Designing a minibinder against a Vibrio N-acetyltransferase domain

The target is an N-acetyltransferase domain-containing protein from Vibrio, and the site on it poses a mixed chemical problem. Part of the surface is greasy and rigid, built from Tyr67, Pro68, Pro70, Pro73, Trp79 and Tyr117. Beside it runs a loop crowded with acids, Glu135, Glu136, Glu137 and Glu139, interrupted by Asn138 and preceded by Lys134. A binder has to cover the first part with well-shaped nonpolar groups while facing the second with something that tolerates negative charge.

Target sequence: MPASSHSYLFSLHSVLKSSRYEEQLVALFQQEWSDFTHESLNMANTPEAIVVERNNEVVAGIAFTRYPAPDDPNVQALWLNAVYVKSKYRGLGLARRLVLAAIQEAYKISEPALYAYTNVGGMYEKLSWEKVAKEEENEVGHSVYRYKLDAMPSSVP

Starting binder sequence: MFTEKDIEDLKEFVKRKDPRFRLDVYKEGVKIVLRLFDENGREVYYLKVLPVPKGMLLHWIDVVIRR

The binder is a 67-residue minibinder. Its third strand, the loop after it and its second helix form most of the contact surface, with the first helix near the acidic loop. Every structure and every effect described here is computed, by predicting the complex and judging its interface, and none has been measured. Each step is compared with the parent sequence, meaning the best design so far.

The first step is G55A, at the start of the binder's second helix. Gly55 has no side chain to offer, but its backbone hydrogen-bonds to the target's Glu139. With the substitution, computed binding goes up, and Ala55 enters the parent sequence. The hydrogen bond is no longer seen, and the new methyl group only grazes Tyr117. Since the contacts do not account for the gain, a likely reason is that alanine favors a helix more than glycine does.

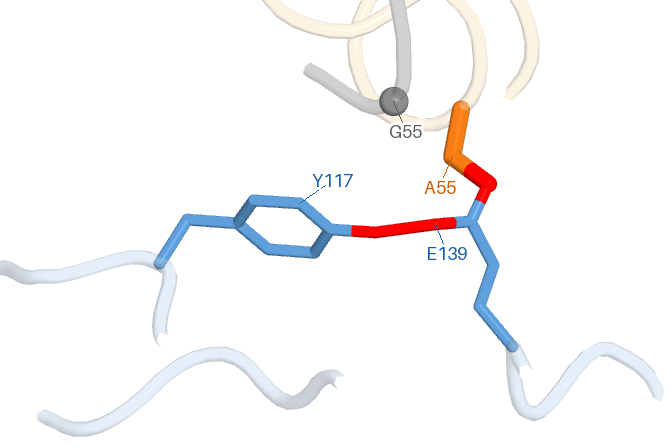
Close-up of G55A with the old side chain in gray, the new one in orange and the target's Tyr117 and Glu139 in blue. These views use one predicted model apiece and draw its polar contacts as dashes; the description keeps to bonds found in a majority of the models.

Next comes H59Q, one turn further along the same helix. The side chain of His59 hydrogen-bonds to the backbone of the target's Pro70 and also rests against that proline. The substitution is predicted to diminish binding by a large margin, so histidine stays. The model no longer settles on a dependable placement for the binder, which leaves no new contacts to read. Glutamine is polar but has neither an aromatic ring nor a charge, and this may leave it with too little to offer here.

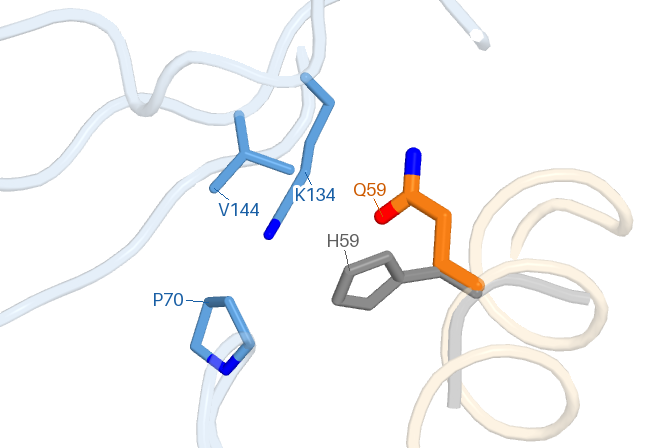
Close-up of H59Q, with the variant laid onto the earlier design's pose and the target's Pro70, Lys134 and Val144 drawn.

The third strand is tested with V49T. Val49 sits against the ring of the target's Tyr67. The predicted effect is strongly negative, and the parent sequence is unchanged. Again the placement of the binder becomes unreliable. Threonine is close to valine in size but carries a hydroxyl group, so the probable cost is a polar group in a nonpolar contact.

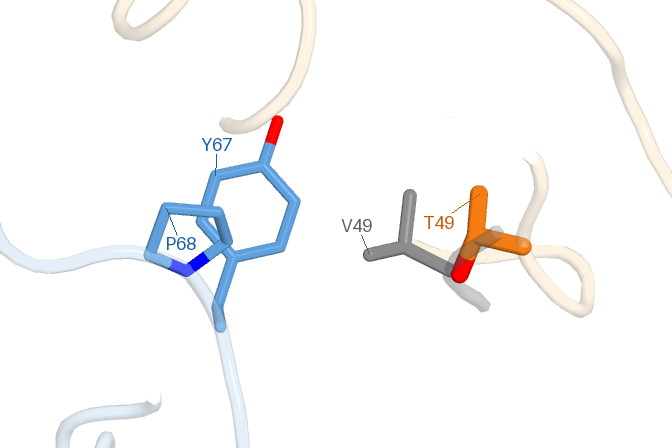
Close-up of V49T with the target's Tyr67 and Pro68.

P53T changes the loop that leads into the second helix, where Pro53 lies against the target's Tyr117. Predicted binding is greatly reduced and Pro53 is kept. No trustworthy pose remains for the variant. Threonine is both more flexible in its backbone and more polar than proline, and either difference could matter beside an aromatic ring.

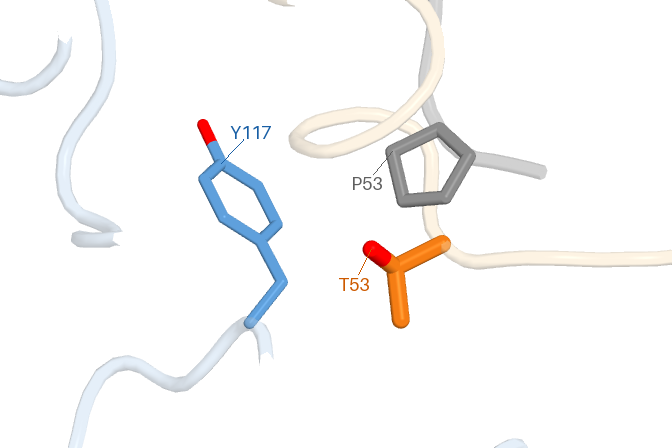
Close-up of P53T with the target's Tyr117.

D62H lies further along the second helix. Asp62 makes no lasting contact with the target, although the acidic loop is nearby. Here the modelled interaction gets stronger, and His62 is carried forward. The histidine rests on Glu135 and Glu136 and hydrogen-bonds to Glu136. Around it, the binder's Phe13 and Leu58 now touch Glu136, and Met56 reaches Lys134. The plausible explanation is charge: the substitution removes an acid that faced other acids.

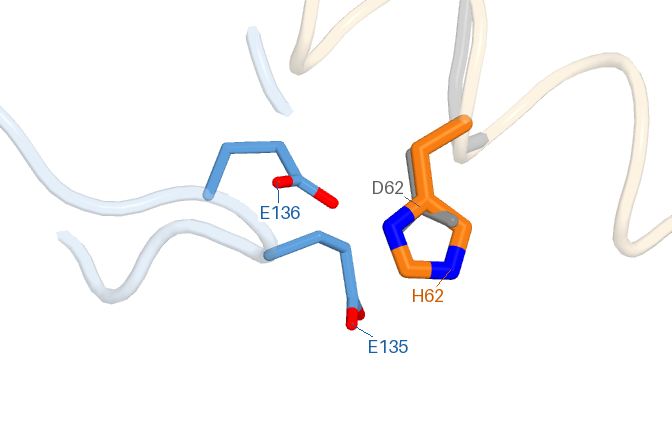
Close-up of D62H with the target's Glu135 and Glu136.

V52P returns to the loop before the second helix. Val52 touches the target's Tyr67. This substitution, made alone, is predicted to weaken binding severely, and valine stays in the parent sequence. Pro52 still touches Tyr67, and Met56 now does too, but the neighbors suffer. Phe13 leaves Glu136, the Tyr45 side chain loses its hydrogen bond to the backbone of Pro73, and the backbone of Pro51 loses one to Tyr67. Proline restricts the backbone, so in this sequence it may pull the loop away from its preferred course.

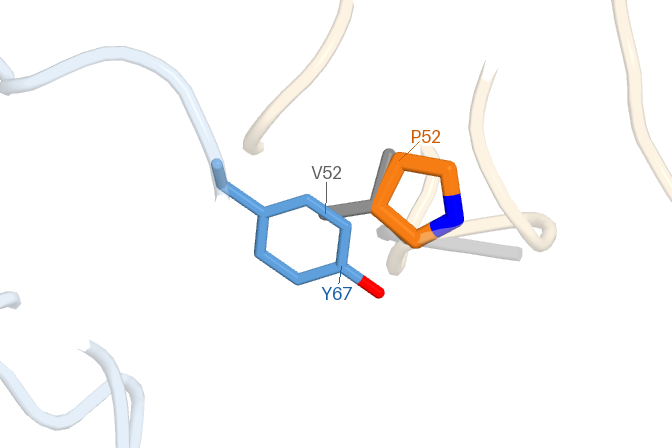
Close-up of V52P with the target's Tyr67.

The following step combines V30H + L50P + V52P, so proline at 52 is tried again with company. In the parent, Val30 only grazes the target's Thr37 and Glu39, Leu50 lies on Ser40 and Met43, and Val52 touches Tyr67. Together the three substitutions are predicted to boost binding, and all are kept. His30 now rests against Glu39. Pro50 keeps Met43, and its backbone hydrogen-bonds to Tyr67, while Pro52 still touches that tyrosine. His62 adds a hydrogen bond to Glu135, though Met56 loses Lys134, Leu58 loses Glu136 and His59 loses a hydrogen bond to the backbone of Glu135. The gain belongs to the set. Because P52 alone did so poorly, one or both partners probably make it acceptable.

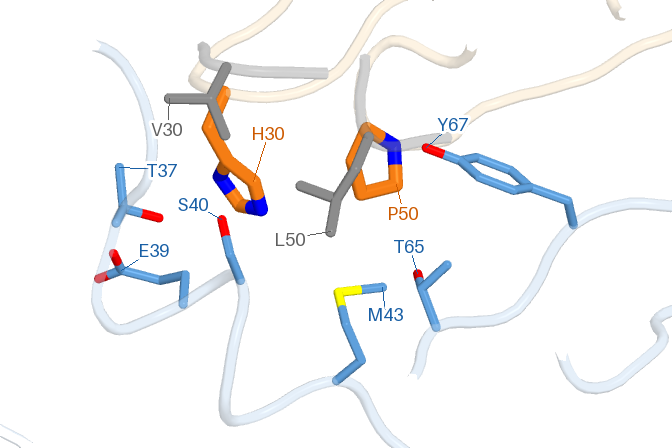
Close-up of L50P and V30H with the target's Thr37, Glu39, Ser40, Met43, Thr65 and Tyr67.

P52I + M56L alters the loop and the helix at once. Pro52 touches the target's Tyr67, while Met56 fills a space lined by Trp79, Tyr117 and Val144. Computed binding drops sharply, and both residues stay as they were. The binder loses its dependable placement. Both newcomers are nonpolar, so polarity is not the issue; a change of shape may be, but the pair cannot show which substitution does the harm.

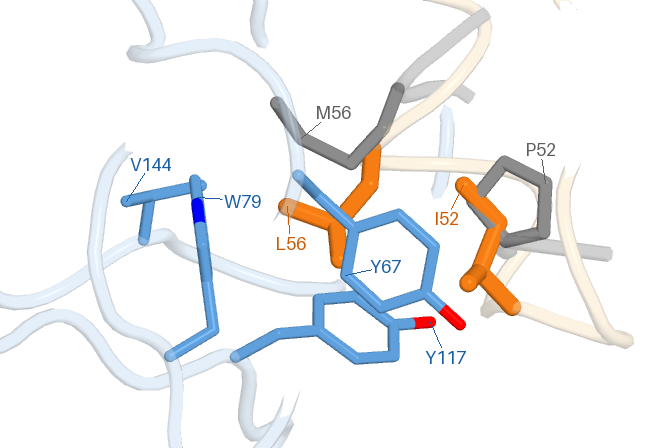
Close-up of M56L and P52I with the target's Tyr67, Trp79, Tyr117 and Val144.

K31F + L58M affects two positions at the margin of the interface. Lys31, on the second strand, has no lasting contact with the target, and Leu58, on the second helix, just brushes Glu136. Predicted binding is improved, and both substitutions join the parent sequence. Yet Phe31 merely grazes Met43, and Met58 touches Glu136 as lightly as leucine did. Elsewhere Ala55 gains contact with Asn138 and Met56 regains Lys134. These small changes do not clearly explain the result, nor can it be divided between the two substitutions.

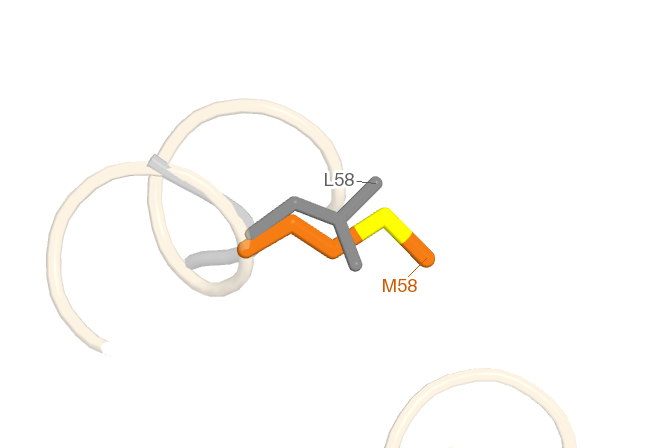
Close-up of L58M, where no target residue is near enough to be drawn.

L47I + V64I swaps nonpolar residues for others of the same kind. Leu47, on the third strand, lies against the target's Pro68, and Val64, late in the second helix, lies against Pro73. The pair is predicted to reduce binding, plainly though not drastically, and the parent sequence stands. Ile47 still meets Pro68 and Ile64 still meets Pro73, so the listed contacts do not reveal the cause. A poorer fit of the reshaped side chains is one possibility.

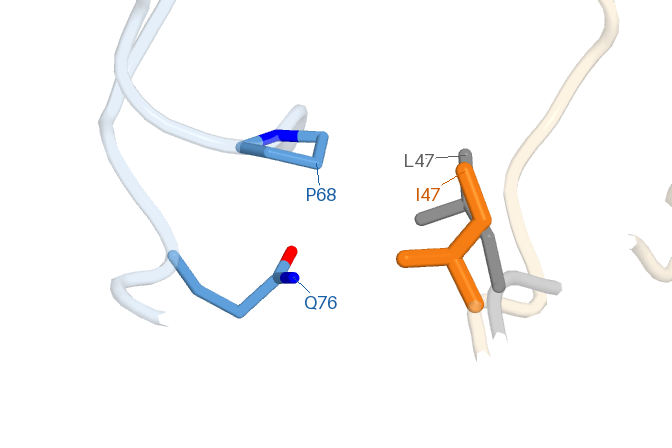
Close-up of L47I with the target's Pro68 and Gln76.

T3S + F13R + F21Y reaches into the first helix and the loops around it. Phe13 lies on the target's Glu136, while Thr3 and Phe21 have no lasting contact. The predicted effect is close to neutral, and the parent sequence is retained. Arg13 forms a salt bridge with Glu136, and Met58 also settles on that residue, but His62 loses its hydrogen bond to it. Ser3 and Tyr21 remain clear of the target. The new charge pairing may simply be offset by what is lost nearby.

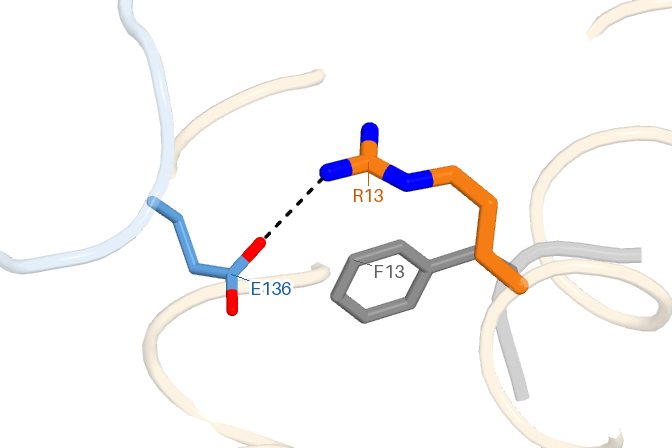
Close-up of F13R with the target's Glu136.

P50T + H59R comes next. Pro50 touches the target's Met43 and hydrogen-bonds to Tyr67 through its backbone. His59 rests on Pro70 and Lys134, and its side chain hydrogen-bonds to the backbone of Pro70. Predicted binding is practically unchanged, so neither substitution is adopted. Thr50 keeps both of proline's interactions. Arg59 touches Pro70 and Glu135 and forms salt bridges with Asp71 and Glu135, but Phe13 loses Glu136, Ala55 loses Asn138 and Met56 loses Lys134. A positive charge suits the acids here, and those losses may cancel its benefit.

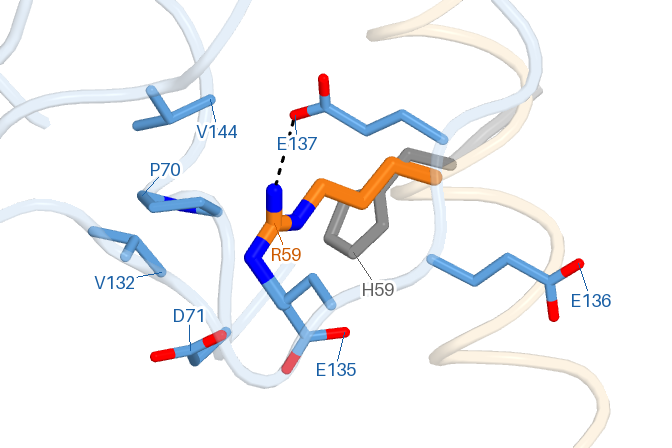
Close-up of H59R with the target's Pro70, Asp71, Val132, Glu135, Glu136, Glu137 and Val144.

F2Y + L47H + H59D spreads across three regions. Phe2 hardly meets the target's Asp35, Leu47 covers Pro68, and His59 makes the Pro70 and Lys134 contacts already described. The modelled interaction gets far weaker, and the parent sequence remains. No reliable pose survives. Asp59 would put a negative charge near an acidic loop, and His47 a polar ring on a nonpolar contact, but the trio does not separate these effects.

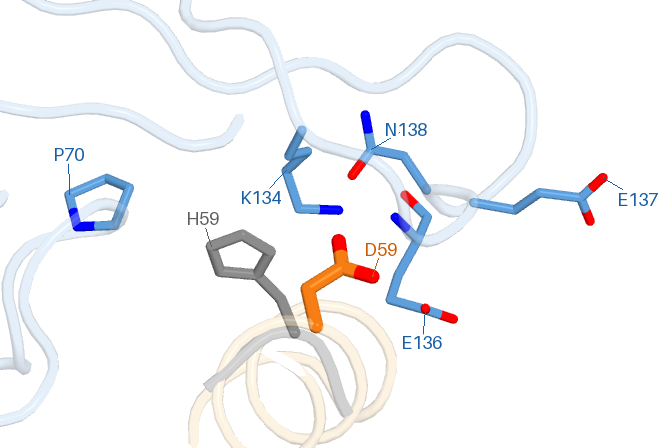
Close-up of H59D, with the variant laid onto the earlier design's pose and the target's Pro70, Lys134, Glu136, Glu137 and Asn138 drawn.

F13L + L47S + M56L trims or reshapes three nonpolar side chains. Phe13 touches the target's Glu136, Leu47 touches Pro68, and Met56 contacts Trp79, Tyr117, Lys134 and Val144. Binding is predicted to fall heavily, and all three original residues stay. The binder's placement is lost once more. Ser47 is small and polar where leucine had covered a proline, a likely contributor, though the other two substitutions may share the blame.

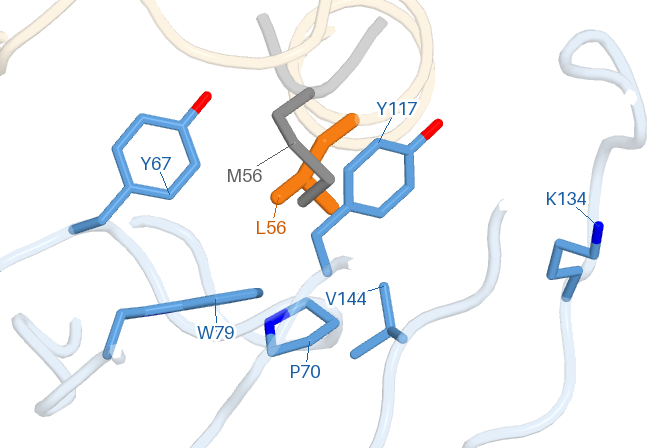
Close-up of M56L with the target's Tyr67, Pro70, Trp79, Tyr117, Lys134 and Val144.

M56W + V64F goes the other way and adds bulk. Met56 has the four contacts just listed, and Val64 rests on the target's Pro73. The predicted effect is strongly negative, and the parent sequence is kept. Trp56 still touches Trp79, Tyr117 and Val144 but not Lys134, and Phe64 still touches Pro73. Further off, Phe13 and Lys17 lose their interactions with Glu136, and the backbone of Pro51 loses its hydrogen bond to Tyr67. The larger rings may push the binder out of position, whichever of them is responsible.

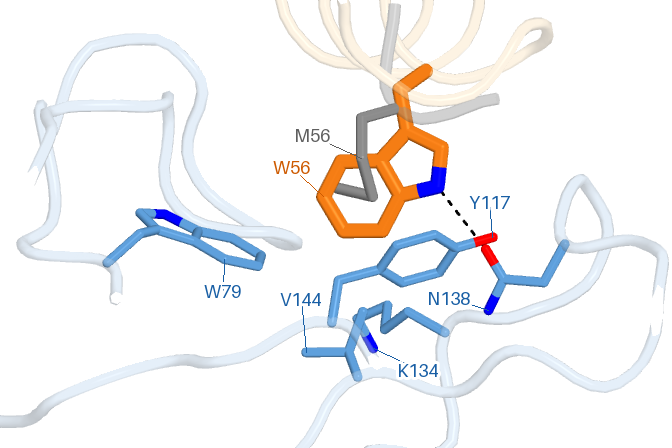
Close-up of M56W with the target's Trp79, Tyr117, Lys134, Asn138 and Val144.

W60N addresses the second helix's tryptophan. Trp60 spreads over the target's Tyr67, Pro68 and Pro73, and its side chain hydrogen-bonds to the backbone of Pro68 and Ala69. Computed binding goes down steeply, and tryptophan stays. Asn60 touches Tyr67 and Pro68 and hydrogen-bonds to Tyr67, but contact with Pro73 and both backbone hydrogen bonds disappear. Leu47 and Met56 shift onto Tyr67, while Pro50 and Pro51 lose their backbone hydrogen bonds to it. Asparagine is probably too small and too polar to replace the broad aromatic surface.

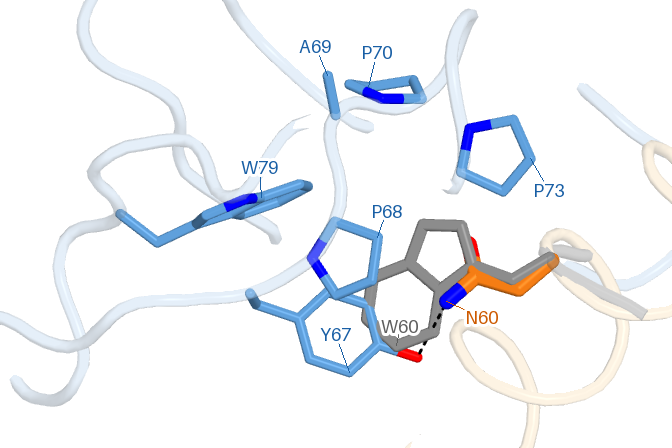
Close-up of W60N with the target's Tyr67, Pro68, Ala69, Pro70, Pro73 and Trp79.

H59W tests a large aromatic residue in place of His59, which rests on the target's Pro70 and Lys134 and hydrogen-bonds to the backbone of Pro70. Predicted binding is essentially unchanged, and histidine is retained. Trp59 touches Pro70, Trp79, Tyr117, Glu135, Asn138 and Val144 and hydrogen-bonds to Asn138. Against that, Phe13 leaves Glu136, Ala55 leaves Asn138 and Met56 trades Lys134 for Tyr67. The larger ring gains surface, perhaps at its neighbors' expense.

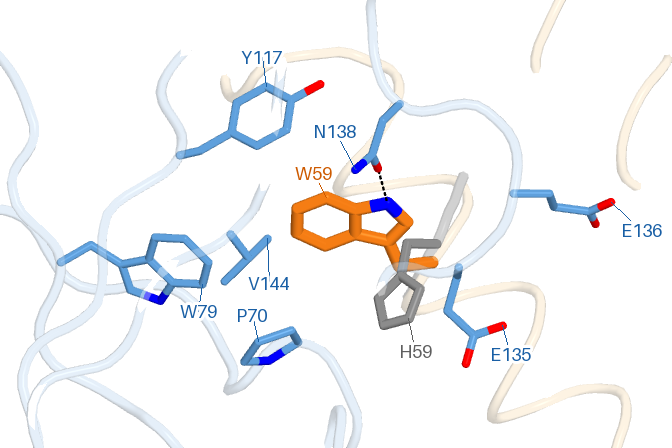
Close-up of H59W with the target's Pro70, Trp79, Tyr117, Glu135, Glu136, Asn138 and Val144.

L47Y isolates the strand position that lies on the target's Pro68. The substitution is predicted to diminish binding severely, and Leu47 remains. Tyr47 still touches Pro68, and Trp60 even gains contact with Trp79, so lost contacts are not the explanation. Tyrosine is larger than leucine and carries a hydroxyl group, and it may not fit the space without disturbing its surroundings.

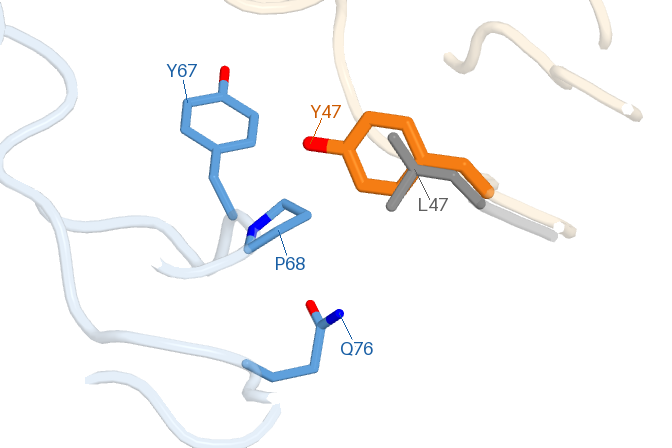
Close-up of L47Y with the target's Tyr67, Pro68 and Gln76.

F13Y makes a small change on the first helix, where Phe13 rests against the target's Glu136. Predicted binding holds steady, and the parent sequence keeps phenylalanine. Tyr13 maintains the contact and adds a hydrogen bond to Glu136. The added polar interaction seems to bring little net benefit, perhaps because the aromatic contact was already adequate.

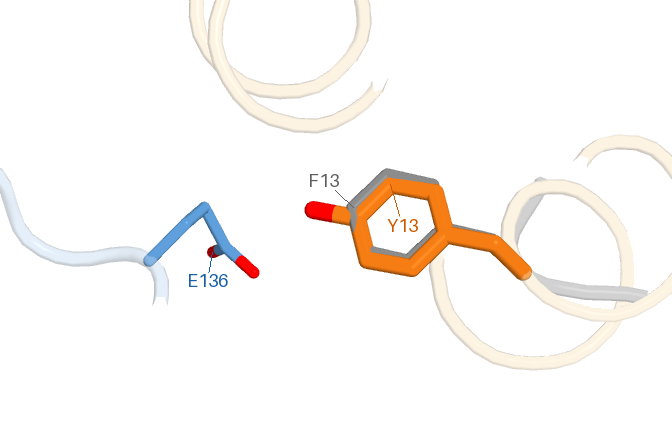
Close-up of F13Y with the target's Glu136.

The best design overall is therefore the parent sequence established by K31F + L58M. It carries G55A, V30H, K31F, L50P, V52P, L58M and D62H, and its computed binding is far better than that of the starting design.

Best binder sequence: MFTEKDIEDLKEFVKRKDPRFRLDVYKEGHFIVLRLFDENGREVYYLKVPPPPKAMLMHWIHVVIRR

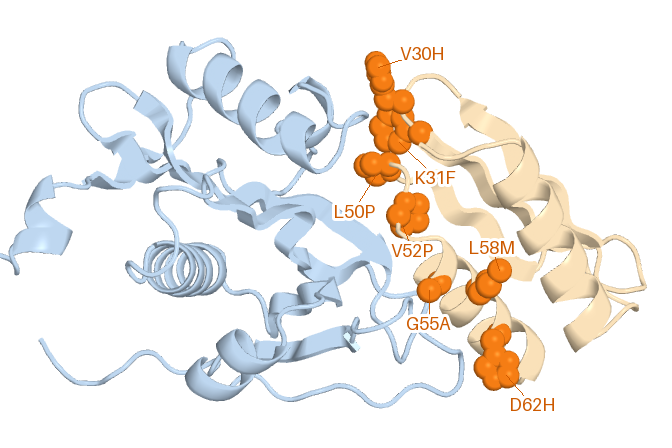
The whole final complex, with the target in pale blue, the binder in pale orange and the side chains that differ from the start as orange spheres.

What the predictions favor is a firm nonpolar core with a neutral or basic edge. Trp60 needs its broad aromatic surface for Tyr67, Pro68 and Pro73. Leu47 is the best choice tried against Pro68: tyrosine alone is much worse, and isoleucine, histidine and serine all appear in weaker combinations. Val49 should stay nonpolar against Tyr67, and Pro53 should stay beside Tyr117. Met56 looks well suited to its space between Trp79, Tyr117 and Val144, but leucine and tryptophan were tried there only alongside other substitutions, so that lesson is tentative.

Near the acidic loop, His62 is favored over aspartate. Position 59 accepts histidine or tryptophan, and arginine in a neutral pair, but not glutamine; aspartate appears only in a poor combination. Position 13 tolerates phenylalanine or tyrosine, and arginine within a neutral set. Alanine is preferred to glycine at 55. Proline at 52 depends on its setting, since it is harmful alone yet part of a favorable trio with His30 and Pro50. The things to avoid are acids facing Glu135 and Glu136, polar replacements in the contacts with Tyr67 and Pro68, and the assumption that a preserved contact means preserved binding.